# Fitting a helical minibinder to an SRPBCC family protein

Our starting design was a 69-residue minibinder with three helices, and it had no well-defined way of sitting on its target, an SRPBCC family protein from Bacteroidota. All the structures and binding outcomes here were computed predictions, not experimental measurements.

Target: MIIQKEIIVNKNVADSWKLLGPGFADIYLWASSVNHTEPKGEGFNGATCSERGCETAMGAIKEKILQYSETEHLVKFDIYQGLPAMVKKAIHTWQVTSVGNDKSKFVLNADIQFGGFMGMMMQPMMKIMMSKMFKTMTEDFKYYVEYGKPSESKLKAIKK

Starting binder: DLFDKWIELLRNSPDAEEFRPIIRVLKRPMQFLEDLGDDDEETRFAYRNFARMEEAMEAVVKADEEAAQ

Each mutant was built from the best design so far, which I'll call the reference, and compared with it. Replacements were always in the binder.

## Mutant 1

With L2->A + F19->Y + L33->E, the modelled interaction got weaker. All three reduced hydrophobic character, by trimming a leucine in helix 1 and adding a hydroxyl and a charge to helix 2. Neither design docked reliably, so contacts could not explain the loss.

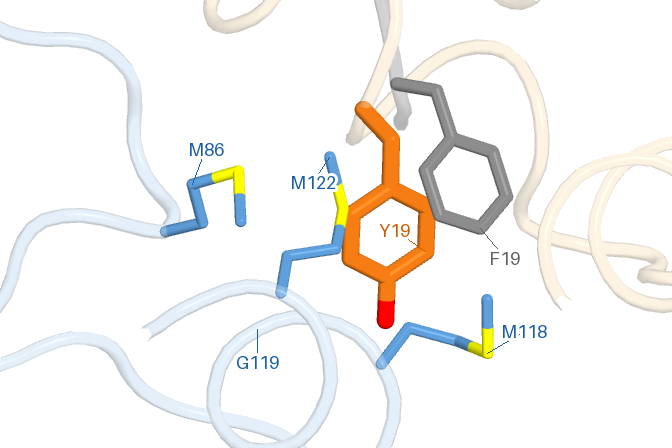
F19->Y near target M86, M118 and M122, with the old binder laid onto the new pose, the old side chain gray, the new one orange and target residues blue. Only one of the repeated predictions is pictured each time, with dashes for its possible hydrogen bonds; the description keeps to bonds found in a majority of the models.

## Mutant 2

F3->N + E42->R + F50->L left predicted binding about the same, and was not kept. This mutant did find a definite position, where R42 in helix 3 grazed target I128. Binder N3 and L50 made no lasting contact, so the new side chains seemed to offer the target little.

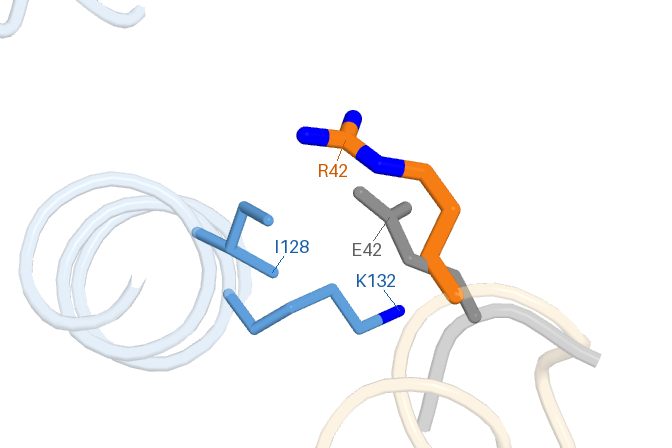
E42->R beside target I128 and K132.

## Mutant 3

I22->V + F32->L + D35->P was predicted to destabilize the complex. Two hydrophobic side chains in helix 2 shrank, and proline removed a backbone hydrogen-bond donor. Either kind of change might have hurt, but there was no dependable pose to check.

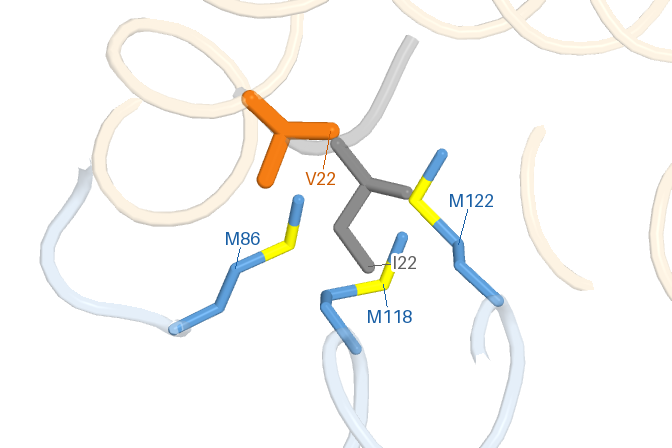
I22->V with target M86, M118 and M122.

## Mutant 4

The single replacement V25->R was expected to reduce affinity. A compact nonpolar residue in helix 2 became long and charged. Burying a charge is costly, which was one possible cause, though the binder's placement stayed uncertain.

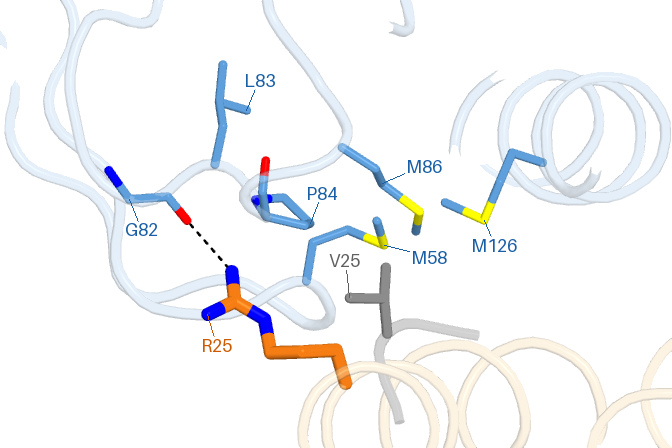
V25->R among target M58, P84, M86 and M126.

## Mutant 5

The modelled interface deteriorated with F3->E + E18->M + L26->F. Helix 1 traded an aromatic ring for a charge, while helix 2 lost a charge and gained a ring. Without a settled pose, the cause remained open.

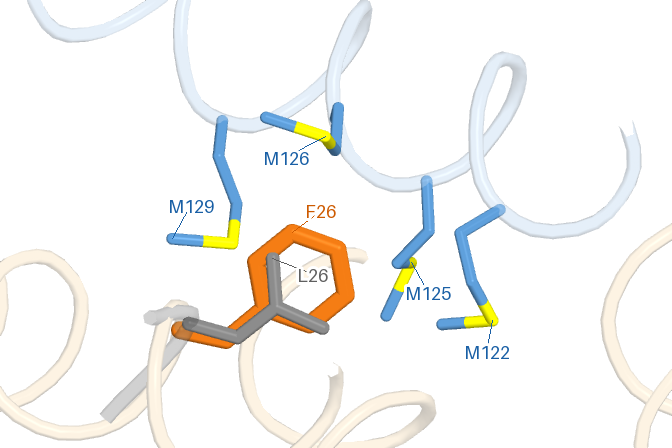
L26->F near target M122, M125, M126 and M129.

## Mutant 6

Next came R28->H + D35->E + F50->L, which was predicted to diminish binding. It shared L50 with mutant 2 yet failed to dock convincingly, so leucine at that helix 3 position did not guarantee a pose. The effects of the two helix 2 replacements could not be separated out.

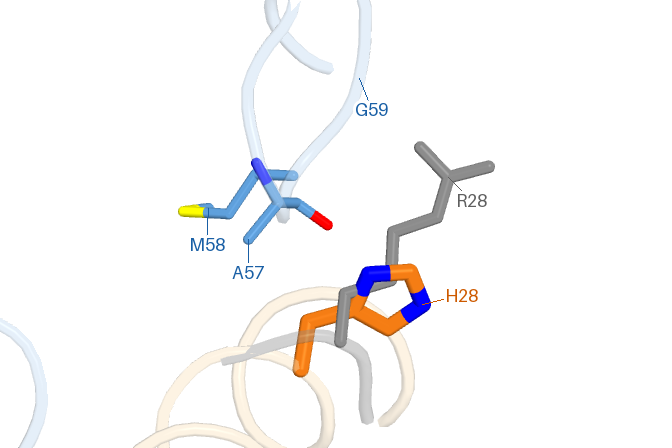
R28->H beside target A57, M58 and G59.

## Mutant 7

F32->R made the modelled interaction weaker. No trustworthy contacts were available, but the result suggested that this part of helix 2 suited an aromatic ring better than a flexible, positively charged side chain.

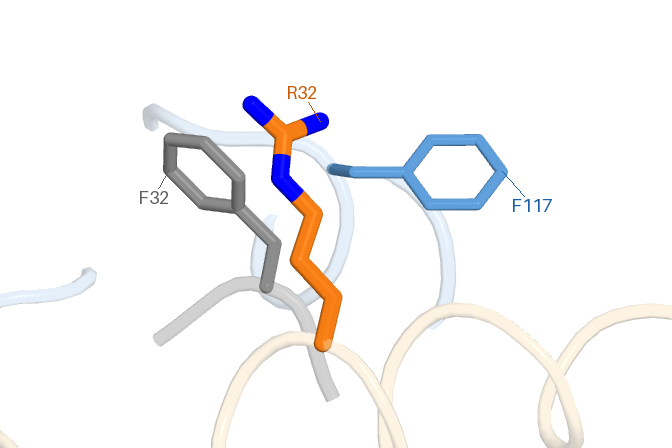
F32->R near target F117, with the old binder laid onto the new pose.

## Mutant 8

D40->W was predicted to destabilize the complex. It put a bulky ring into the loop between helices 2 and 3. Aspartate often suits turns and exposed sites, and may have done so here, although neither design had a reliable pose.

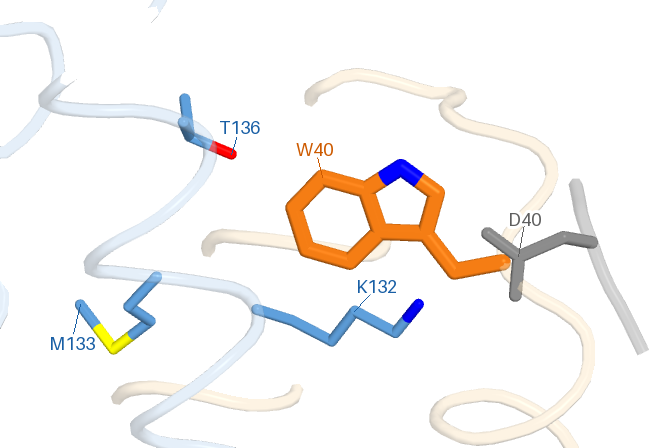
D40->W with target K132, M133 and T136.

## Mutant 9

L33->M was expected to reduce affinity. This helix 2 position stayed hydrophobic, with a more flexible, unbranched side chain. Docking remained unresolved and offered no explanation, and the starting design was still the reference.

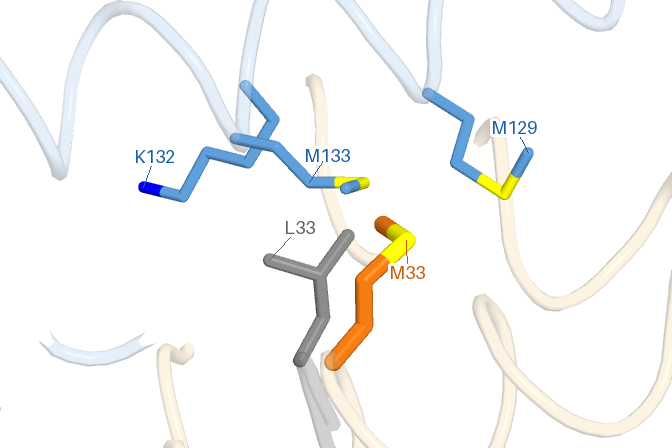
L33->M near target M129, K132 and M133.

## Mutant 10

With L9->I + E42->D + F50->T, the modelled interface improved greatly, and this became the reference. The binder now had a defined seat on a methionine-rich surface of the target. In helix 3, D42 rested against target I128 and T50 brushed target M125, while I9 in helix 1 made no consistent contact.

The new side chains touched the target only modestly, so perhaps they helped by letting the rest of the binder settle. This mutant alone could not show which mattered.

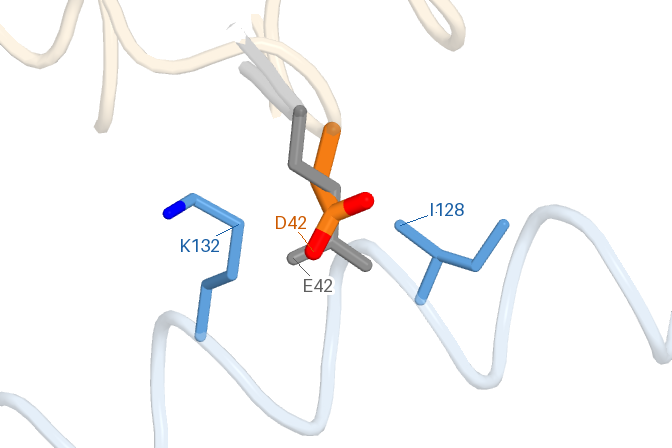
E42->D beside target I128 and K132.

## Mutant 11

The reversal T50->F was predicted to diminish binding sharply. Threonine had only skimmed target M125, yet restoring phenylalanine cost the binder its defined pose. Binder I9 and D42 were therefore not enough on their own. In this sequence the smaller residue mattered, possibly because the ring could not be accommodated.

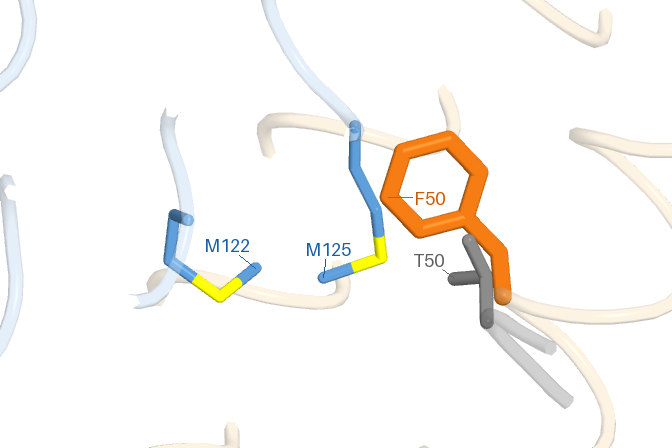
T50->F near target M122 and M125.

## Mutant 12

The modelled interaction got much weaker with W6->F + F19->K + A46->S. In the reference, binder W6 lay against target M121 and P124, binder F19 against target M118, and binder A46 against target M125 and M129. The mutant had no clear placement.

A smaller ring, a charge and a hydroxyl had altered nonpolar contact points on all three helices. Lost hydrophobic packing was a likely cause, but no single replacement could be blamed.

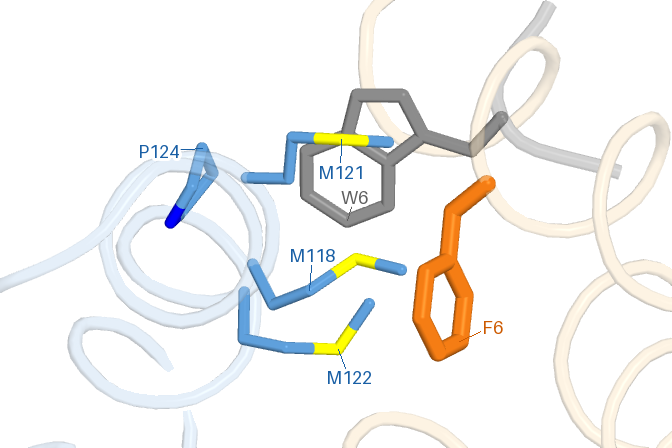
W6->F with target M118, M121, M122 and P124, the mutant laid onto the earlier design's pose.

## Mutant 13

P29->A was predicted to stabilize the complex, and was carried forward. Proline in helix 2 had touched target M58, M129 and M133, and alanine kept the first two. Nearby, binder F19 gained target M86 and M122, and binder P21 gained target P84, while binder I22, V25 and L26 lost target M118, M86 and M122, respectively.

Alanine supplies the backbone hydrogen bond that proline cannot, so a more regular helix may have underlain this repacking.

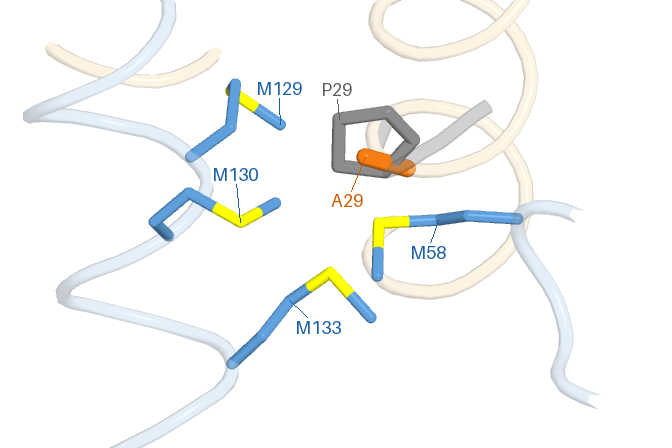
P29->A among target M58, M129, M130 and M133.

## Mutant 14

With R28->V, expected affinity hardly moved, and the reference stayed. Arginine had leaned on target M58 and hydrogen-bonded to its backbone. Valine lost that bond but touched both A57 and M58 in the target loop. Binder L10, I22 and L26 picked up methionine contacts as binder F19 shed some, so gains and losses may have cancelled.

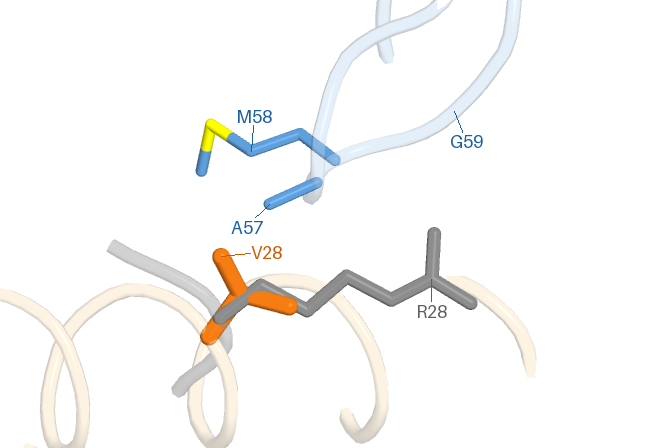
R28->V beside target A57, M58 and G59.

## Mutant 15

Under F3->I + A29->Y + T50->W, the modelled interface deteriorated badly. Binder I3 kept target M125 but lost target P124. Binder Y29 added target M133 and a hydrogen bond to the backbone of target M129, which binder W50 also reached.

Elsewhere, helix 1 gained contacts, while binder F19, I22 and L26 lost target M121, F114 and M125, respectively. Two large rings meeting the same methionine may have crowded helix 2, though the contacts did not clearly account for so large a drop.

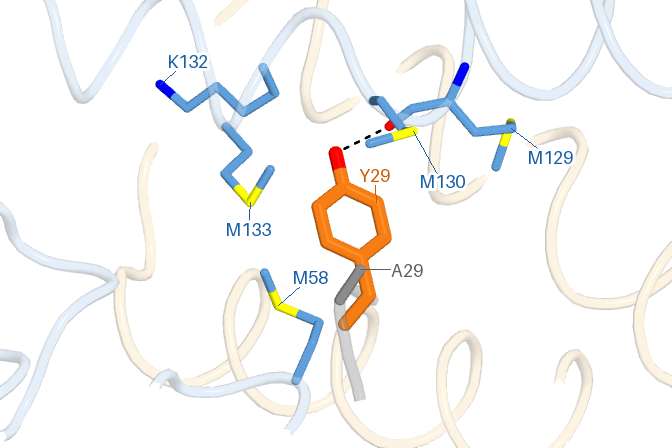
A29->Y with target M58, M129, K132 and M133.

## Mutant 16

T50->F, now in a binder carrying A29, was expected to enhance affinity greatly, and was kept. Where threonine had grazed target M125, the ring nestled against target M125 and M126. The pose shifted: binder F3 and I7 gained target M121, and binder W6 gained target M120. Binder F3 left target P124, and binder F19 left target M86 and M118.

Recall mutant 11, which differed from this one only in having proline at binder position 29. Alanine there apparently allowed an arrangement in which the ring could lie against the flexible, sulfur-containing side chains that make methionine a good partner for aromatics.

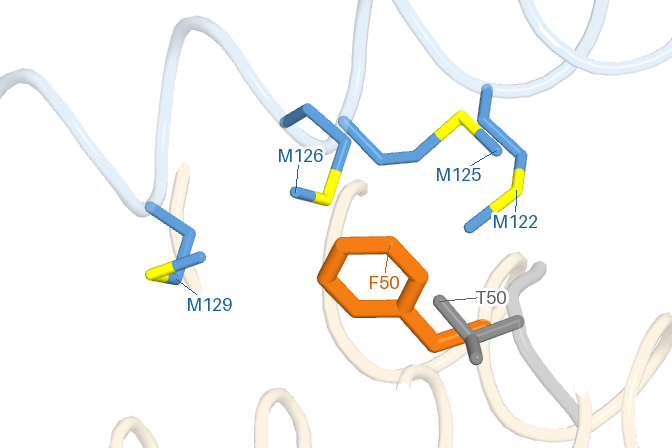
T50->F among target M122, M125, M126 and M129.

## What this target wants from a binder

Mutant 16 was the best design, with far stronger predicted binding than the start and a confidently modelled interface. Its net change was L9->I + P29->A + E42->D.

Final binder: DLFDKWIEILRNSPDAEEFRPIIRVLKRAMQFLEDLGDDDEDTRFAYRNFARMEEAMEAVVKADEEAAQ

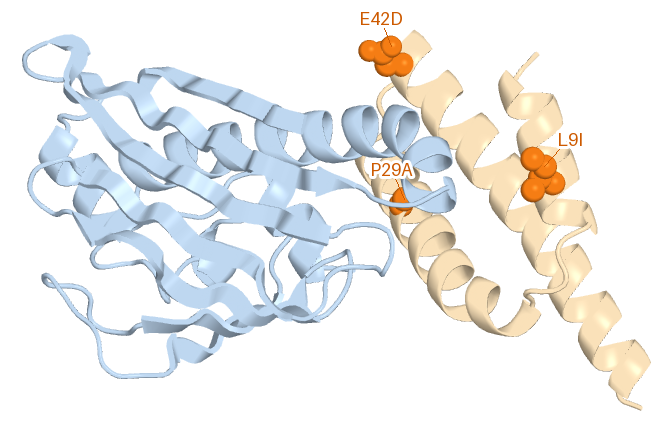
The final complex, with the target pale blue, the binder pale orange and side chains that differ from the start as orange spheres.

The predictions favored a broad hydrophobic face over the target's methionines. In helix 1, aromatic F3 and W6 and aliphatic I7, I9 and L10 together covered target F117, M120, M121 and M125. In helix 2, I22, V25 and L26 met target P84, M86, M118 and M122, while A29, F32 and L33 gathered around target M129. Helix 3 set F45, A46 and F50 against target M125, and its M53 and M57 extended the nonpolar surface.

Polar partners completed the modelled interface. Binder D38 and D40 formed salt bridges with target K132, which also hydrogen-bonded to binder T43. Binder D35 paired with target K160, and binder D42 lay against target I128. Binder R28 bonded to the backbone of target M58, although valine did about as well when tried.

The predictions went against arginine at binder positions 25 and 32, methionine at 33 and tryptophan at 40, all tested in the starting design. They also went against combinations that made the hydrophobic face more polar or put large rings at both 29 and 50. Above all, they favored a small, helix-friendly alanine at 29, and preferred phenylalanine to threonine at 50 only once that alanine was in place.